User: My target is the pentacotripeptide-repeat region of a PRORP domain-containing protein from Malus baccata, and my binder is a nanobody.

Target sequence: MLRKDFRPECSTTDVLIQGLCDASRALEALNIMRGATIDFGFRSTEKSYENLIRGLCEDEKLEEVLKLQAKMVGKRFKPNSEVYNAFISGYMKQGNKEVAERLKIEMLDA

Starting nanobody: QVQLVETGGGLVQPGGSLRLSCTASGFDIALYEMTWYRQAPGKQRELVAVIKMLSGDTNYTDSVRGRFTISRDNTKNMVYLQMNSLKPEDTAVYYCNVLGRNSWGQGTQVTVSS

In silico complex, binder last:
């Protein structure tokens, strides 16, 4: 159990999230972010959400990353080119060229 | 089978509000840019609102901007159109669809009259 009088720094949590995503453990990173939000009121940075989205796309967890992106839009974190490219690459890896092409069009219209 | 079922239409007085719902089946709306169209009697079907796939950015035809709001719930596979400050000119059959798709459901009738 995490100590209630100790709160992780945002930069510390961001480094952990990035490290897990780089190690192909993006689902674990997602669960850590959710737990930190619940236990400490932690609010992830835009960078941490970008790292999670990239990691989940690389790990081919596209259902989970779509859910995360919907939350990001609700929190007014608009996707940048890195987020679009992560989704495009993820759908291309699954052979879903039609969705990847629609995302390219959406990105250009932004 | 791909189906889109529109509900929530009805008769309402000018200045009133309605919320339309669109239940999608046979496909995942999360993968698509979703739209609302409307068709008044004797007129061509016109685009009313659009919501983008990933960004969630919305756009509206000028006659409804500020009064109508498109939204989506990807977990329920549903699209919504909140219509406020309704005018007689809003009377039409309303359809939801995937952008660029040329097959239509039955729609839901909205009638605004005094």
């Amino acid at each position: 159990m995490l100590r209630k009088d100790f709160r992780p720094e945002c930069s510390t949590t961001d480094v952990l999230i990035q490290g897990l995503c780089d190690a192909s453990r993006a689902l674990e990173a997602l669960n850590i972010m959710r737990g930190a939000t619940i236990d400490f009121g932690f609010r992830s940075t835009e960078k941490s959400y970008e790292n999670l989205i990239r990691g989940l796309c690389e790990d081919e967890k596209l259902e989970e990353v779509l859910k995360l992106q919907a939350k990001m839009v609700g929190k007014r974190f608009k996707p940048n080119s890195e987020v679009y490219n992560a989704f495009i690459s993820g759908y291309m890896k699954q052979g879903n060229k039609e969705v990847a092409e629609r995302l390219k069009i959406e990105m250009l219209d932004a | 089978q791909v189906q889109l079922v529109e509900t929530g239409g009805g008769l309402v007085q000018p200045g009133g509000s309605l919320r339309l719902s669109c239940t999608a089946s046979g496909f995942d709306i999360a993968l698509y840019e979703m739209t609302w169209y409307r068709q008044a009697p004797g007129k061509q079907r016109e685009l009313v609102a659009v919501i983008k796939m990933l960004s969630g950015d919305t756009n509206y035809t000028d006659s409804v901007r500020g009064r109508f709001t498109i939204s989506r719930d990807n977990t329920k596979n549903m699209v919504y159109l909140q219509m406020n400050s309704l005018k007689p000119e809003d009377t039409a059959v309303y359809y939801c669809n995937v952008l660029g798709r040329n097959s239509w459901g039955q729609g839901t009738q909205v009638t605004v009259s005094s």

What is the site like?

Expert: It is mostly helical, with some loop residues, and mixes hydrophobic and charged side chains. All structures and outcomes here are predictions, with no binding measurements behind them. Numbering runs sequentially along each chain, rather than by an antibody scheme. Each round is compared with the reference, the best design so far.

User: What does changing the binder's Leu54 to Met do?

Expert: Leu54, in the CDR2 loop, rests against the target's Gln69, Tyr84, Phe87 and Leu103 and makes a backbone hydrogen bond to its Glu106. With Met, computed binding goes down. The variant has no reliable pose, but a flexible, unbranched chain may fit this largely hydrophobic patch less well.

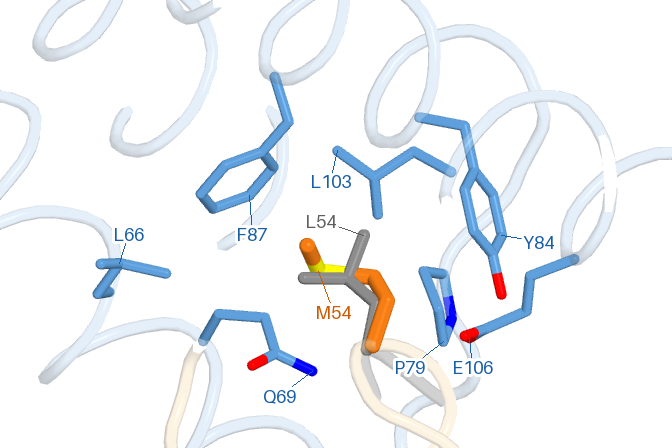
Leu54 to Met, with the old side chain gray, the new one orange, and target residues including Tyr84, Phe87 and Leu103 blue. These views use one predicted model apiece and draw its polar contacts as dashes; the text counts only contacts that most of the models share.

User: And Met53 to Tyr, next door?

Expert: Met53 touches the target's Tyr91, Val99 and Leu103, and also has a backbone hydrogen bond to its Glu106. Tyr underperforms badly in silico. No convincing placement emerges, perhaps because a rigid ring cannot fit where Met can bend.

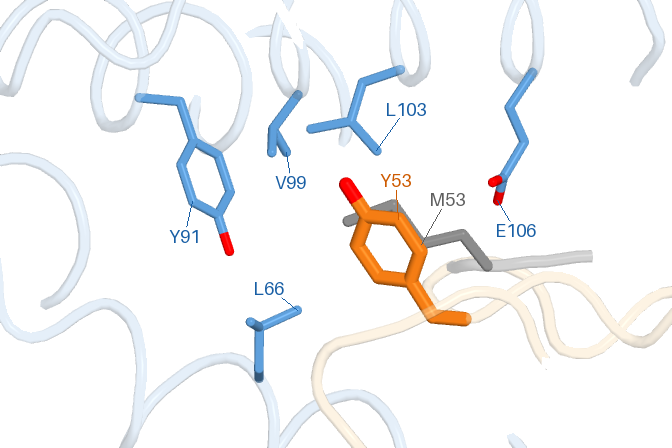
Met53 to Tyr, beside target Tyr91, Val99 and Leu103.

User: What about Leu31 to Arg, in CDR1?

Expert: Leu31 leans on target Tyr91. Computed binding is about level, so the starting design remains the reference. Arg only grazes the target's Leu66, Tyr91, Asn96, Val99 and Arg102, which suggests there is room for a long side chain but little for it to grip.

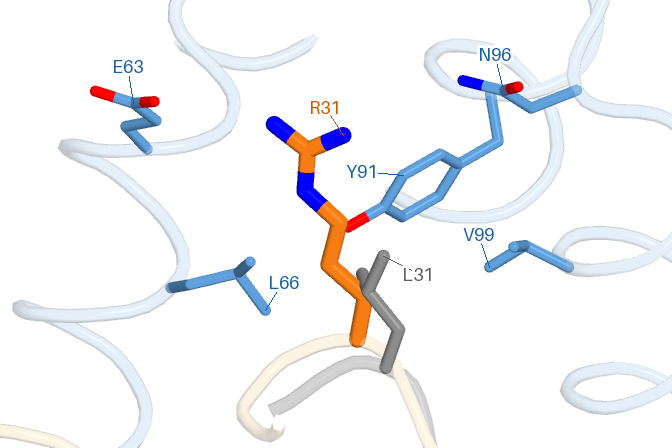
Leu31 to Arg, near target Leu66, Tyr91, Asn96 and Val99.

User: How does Lys52 to Met fare?

Expert: This CDR2 lysine lies against target Glu106 and forms a salt bridge with target Asp109. The variant performs about the same in silico and is not kept. Met retains the Glu106 contact and loses the bridge, while binder Leu31 gains a backbone hydrogen bond to target Arg102. The bridge may matter little, or the new bond may offset its loss.

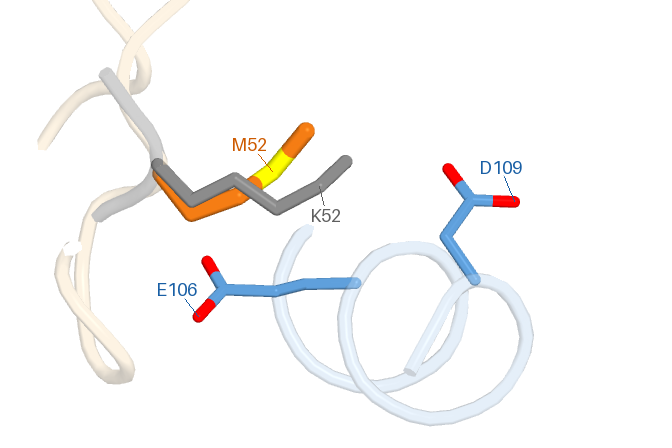
Lys52 to Met, with target Glu106 and Asp109.

User: What happens with Leu54 to Trp, Gly56 to Pro and Asp57 to Glu together?

Expert: All are in CDR2. Leu54 occupies the patch around target Phe87, Gly56 has no steady partner, and Asp57 forms a salt bridge with target Lys78. Computed binding falls sharply, and the pose is uncertain. Trp could be too bulky, or Pro could distort the loop, but the effects cannot be separated.

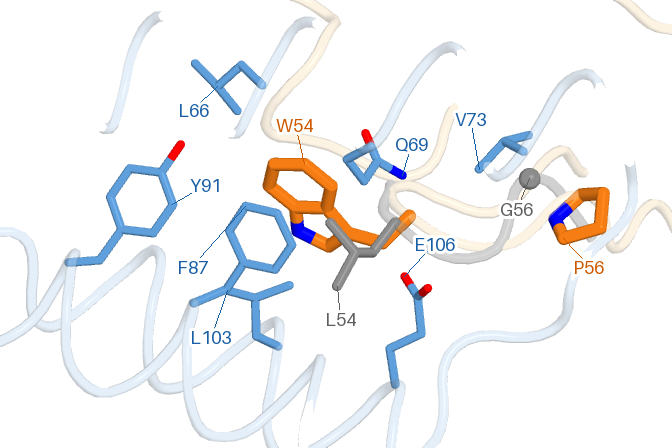
Leu54 to Trp and Gly56 to Pro, near target Gln69, Val73, Phe87 and Leu103.

User: And Ser55 to Gly alone?

Expert: Ser55, also in CDR2, touches target Pro79 and makes a backbone hydrogen bond to target Glu106. Gly underperforms by a wide margin in silico, leaving no dependable pose. Removing the side chain plausibly costs a contact and loosens a loop whose backbone has to line up with the target.

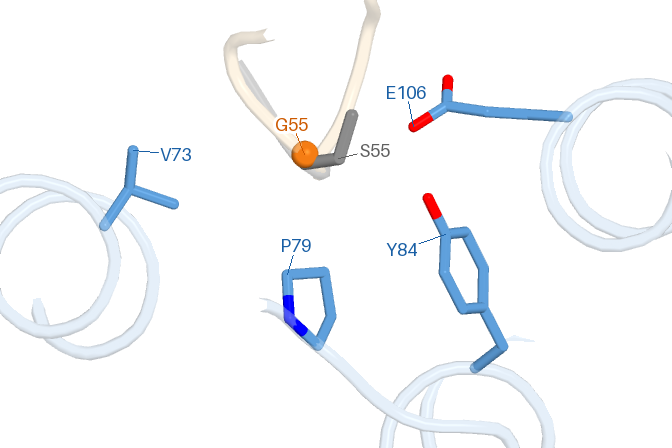
Ser55 to Gly, among target Pro79, Tyr84 and Glu106.

User: What does Leu54 to Lys give?

Expert: Leu54's partners include the target's Tyr84, Phe87 and Leu103. Computed binding drops steeply. The nanobody cannot be placed with confidence, and a likely cause is the cost of burying a charge among those hydrophobic groups.

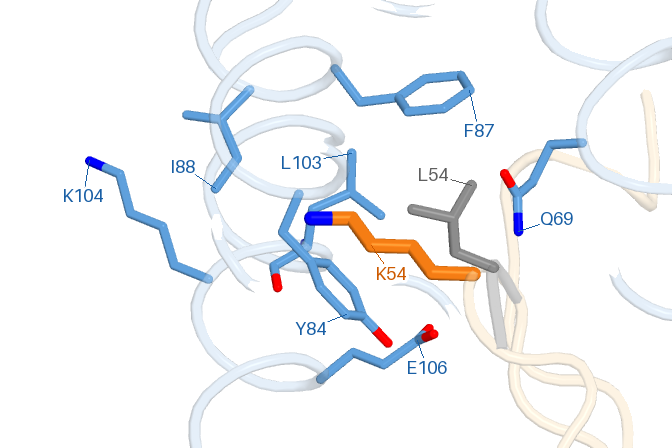
Leu54 to Lys, laid onto the earlier design's pose, with target Tyr84, Phe87 and Leu103.

User: How about Leu31 to Asn?

Expert: Leu31 still has its contact with target Tyr91. Asn outperforms it in silico, and this design becomes the reference. The amide hydrogen-bonds to Tyr91, and the residue also rests on target Val99. A short polar group probably suits the tyrosine's hydroxyl.

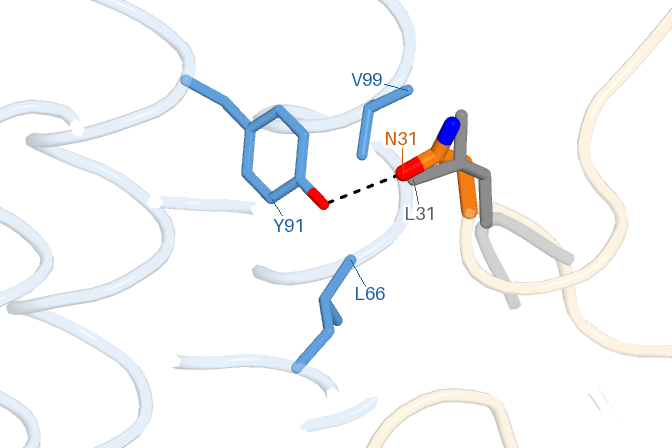
Leu31 to Asn, with target Leu66, Tyr91 and Val99.

User: What comes of Ala30 to Ile, Leu54 to Glu and Gly56 to Phe?

Expert: In this reference, Ala30 of CDR1 brushes target Leu66, and Gly56 brushes target Val73. Leu54 sits in its hydrophobic patch, with backbone hydrogen bonds to target Gln69 and Glu106. Computed binding goes far down, with no trustworthy pose. Burying a negative charge near Glu106 is a plausible cause, though this round isolates none of the changes.

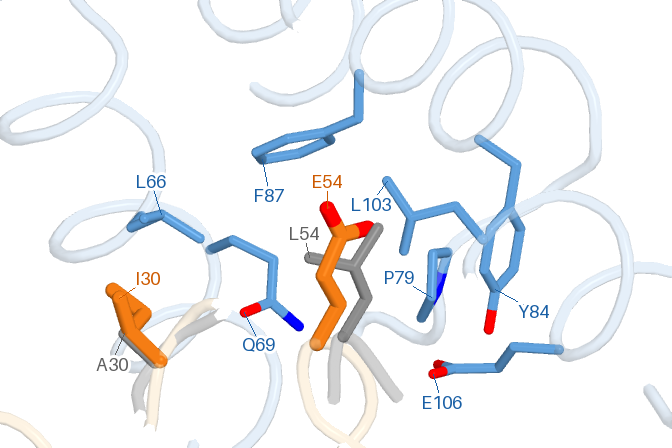
Leu54 to Glu and Ala30 to Ile, laid onto the earlier design's pose, with target Leu66, Tyr84, Phe87 and Leu103.

User: And the binder's Leu99 to Lys, in CDR3?

Expert: Leu99 makes no lasting contact with the target. Computed binding goes up, so Lys99 joins Asn31 in the reference. Lys has no steady partner either, although binder Asn31 gains a backbone hydrogen bond to target Arg102. The effect may be indirect, as contacts at the changed position do not explain it.

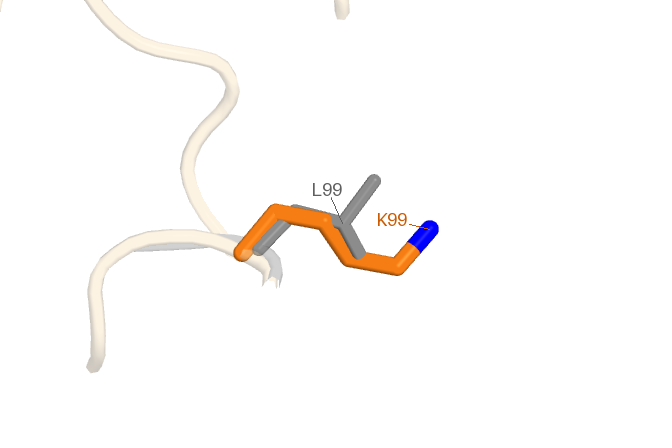
Leu99 to Lys, with no target residue close enough to draw.

User: What about Asn31 to Leu, Ser55 to Asn and Gly56 to Phe in one round?

Expert: Asn31 hydrogen-bonds to target Tyr91 and Arg102 and touches target Val99. Ser55 meets target Pro79 and Glu106, while Gly56 has no stable contact. The combination outperforms the reference in silico, and all three changes carry forward.

Leu31 lies against Tyr91 and Val99 and keeps the backbone bond to Arg102. Asn55 retains serine's partners, adding a hydrogen bond to target Tyr84 and a backbone one to target Lys78. Phe56 covers target Ala70 and Val73, while binder Met53 loses touch with Tyr91 and Val99. Covering that small hydrophobic surface may help, but the gain belongs to the set.

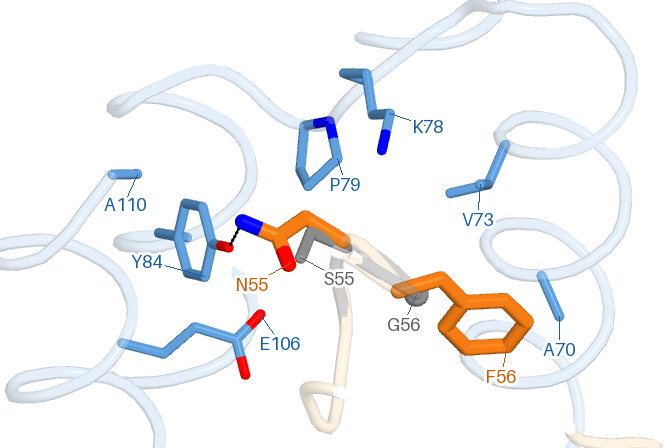
Ser55 to Asn and Gly56 to Phe, with target Ala70, Val73, Lys78, Tyr84 and Glu106.

User: From there, what does Asn55 to Arg do?

Expert: Asn55 hydrogen-bonds to the target's Lys78, Tyr84 and Glu106 and touches its Pro79. Computed binding declines heavily. Arg still meets Pro79, Tyr84 and Glu106 and reaches target Ala110, but the Lys78 bond is gone. Binder Leu54 also gives up a contact with Pro79 and gains a backbone bond to target Gln69. The long side chain may be pushing the loop out of position.

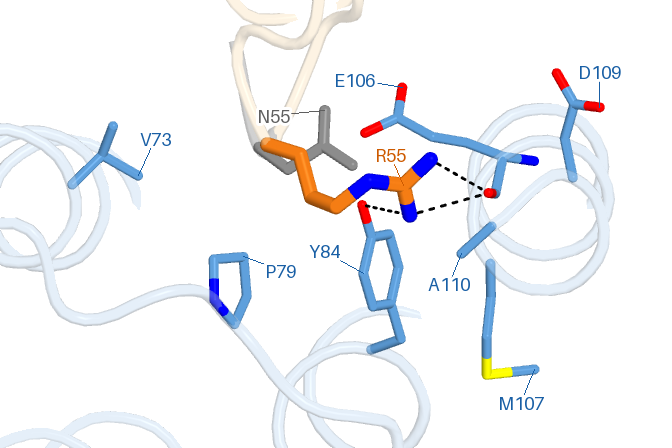
Asn55 to Arg, near target Pro79, Tyr84, Glu106 and Ala110.

User: And Lys52 to Leu, Asn55 to His and Phe56 to Leu?

Expert: Lys52 pairs with target Asp109, Asn55 bonds to target Lys78, Tyr84 and Glu106, and Phe56 covers target Ala70 and Val73. This variant greatly underperforms in silico and finds no clear pose. His might crowd its position and Leu56 might cover less surface, but the cause is unresolved.

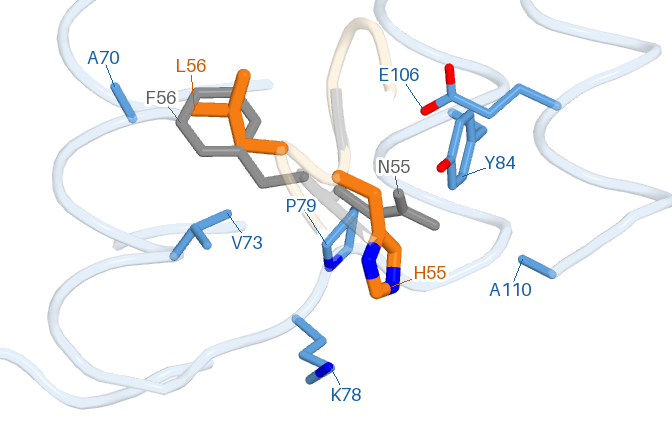
Asn55 to His and Phe56 to Leu, with target Ala70, Val73, Pro79 and Tyr84.

User: What if the only change is Asn55 to Ser?

Expert: That replaces the amide sitting by target Pro79, Tyr84 and Glu106 with the original residue. Computed binding holds about steady, and the reference keeps Asn. Ser lacks the Tyr84 bond, but keeps the Pro79 contact and the backbone bonds to target Lys78 and Glu106, and adds another hydrogen bond to Glu106. Asn therefore seems unnecessary for the earlier combined gain, which points toward Phe56, possibly together with Leu31.

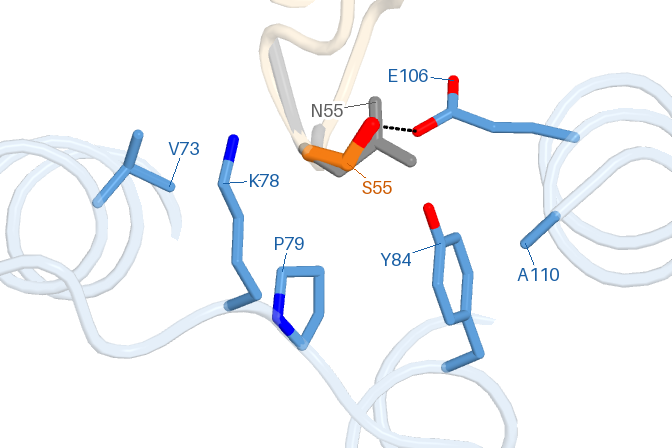
Asn55 to Ser, among target Lys78, Pro79, Tyr84 and Glu106.

User: How do Tyr32 to Glu, Asn55 to Phe and Phe56 to Ile fare?

Expert: Tyr32, in CDR1, rests against target Arg102. Asn55 has its hydrogen bonds around target Pro79, and Phe56 lies over target Ala70 and Val73. There is a large fall in computed binding, and no pose is reliable. A ring at position 55 may be too big, though losing either existing aromatic could also matter.

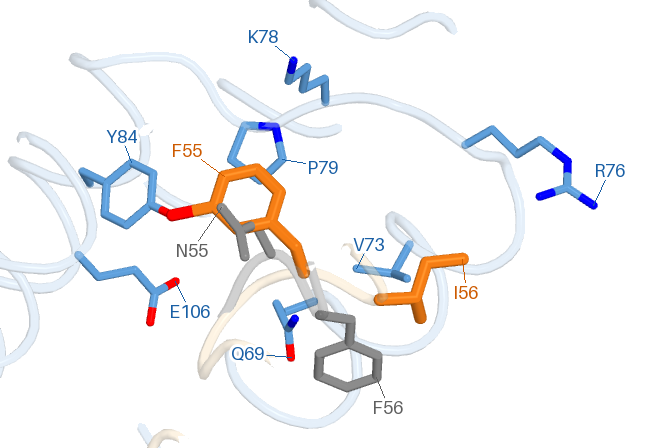
Asn55 to Phe and Phe56 to Ile, near target Val73, Lys78, Pro79 and Tyr84.

User: And Leu31 to Gln?

Expert: Leu31 contacts target Tyr91 and Val99, with a backbone bond to target Arg102. Gln underperforms in silico. It keeps those contacts, while binder Ala30 settles against target Leu66 and binder Leu54 loses target Pro79. Polarity alone is an unlikely reason, since Asn helped and Arg was tolerated in earlier designs. The contacts offer no clear explanation.

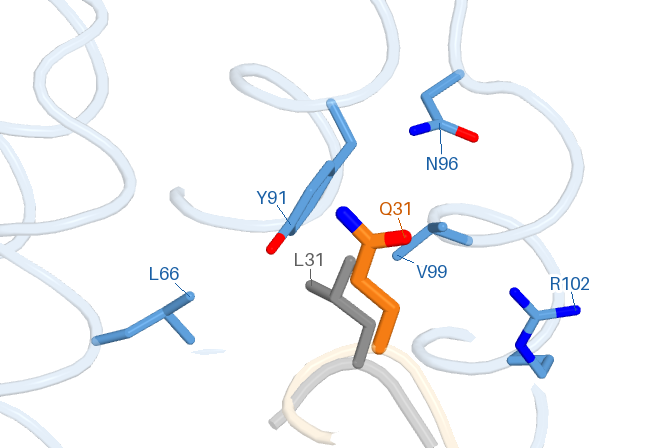
Leu31 to Gln, with target Tyr91, Val99 and Arg102.

User: Which design is best overall?

Expert: It carries Ser55 to Asn, Gly56 to Phe and Leu99 to Lys, with position 31 back at Leu. It far outperforms the starting nanobody in silico, and its interface is predicted with confidence.

Final sequence: QVQLVETGGGLVQPGGSLRLSCTASGFDIALYEMTWYRQAPGKQRELVAVIKMLNFDTNYTDSVRGRFTISRDNTKNMVYLQMNSLKPEDTAVYYCNVKGRNSWGQGTQVTVSS

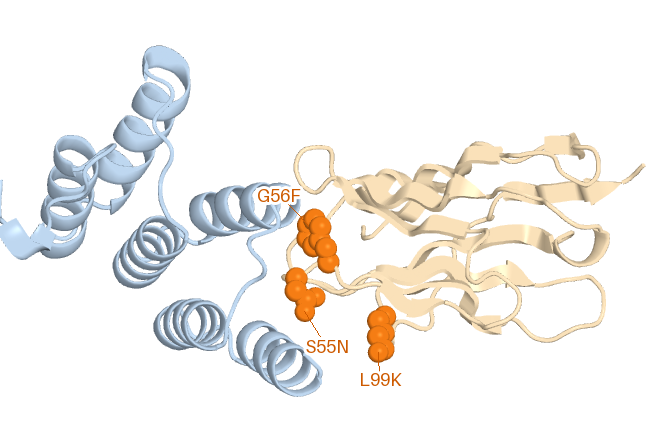
The whole final complex, with the target pale blue, the binder pale orange, and side chains that differ from the start as orange spheres.

User: So what does this target want from a binder?

Expert: The predictions favor an interface carried by CDR2, with backbone hydrogen bonds from binder positions 53 to 55 to target Glu106. They prefer flexible Met at 53 against target Leu103, and Leu at 54 against target Tyr84, Phe87 and Leu103. Position 55 suits a small hydrogen-bonding residue, Ser or Asn. Phe at 56 appears useful over target Ala70 and Val73, though it is never tested alone. Binder Lys52 and Asp57 flank this core with salt bridges to target Asp109 and Lys78, and the first seems dispensable.

In CDR1, Tyr32 rests on target Arg102, while Leu or Asn at 31 suits target Tyr91 and Val99. Lys is favored over Leu at binder position 99, without a steady contact.

The predictions argue against Tyr at 53, Met or Lys at 54, Gly or Arg at 55, and Gln at 31. Trp or Glu at 54 and rings at 55 are also suspect, although they appear only alongside other changes.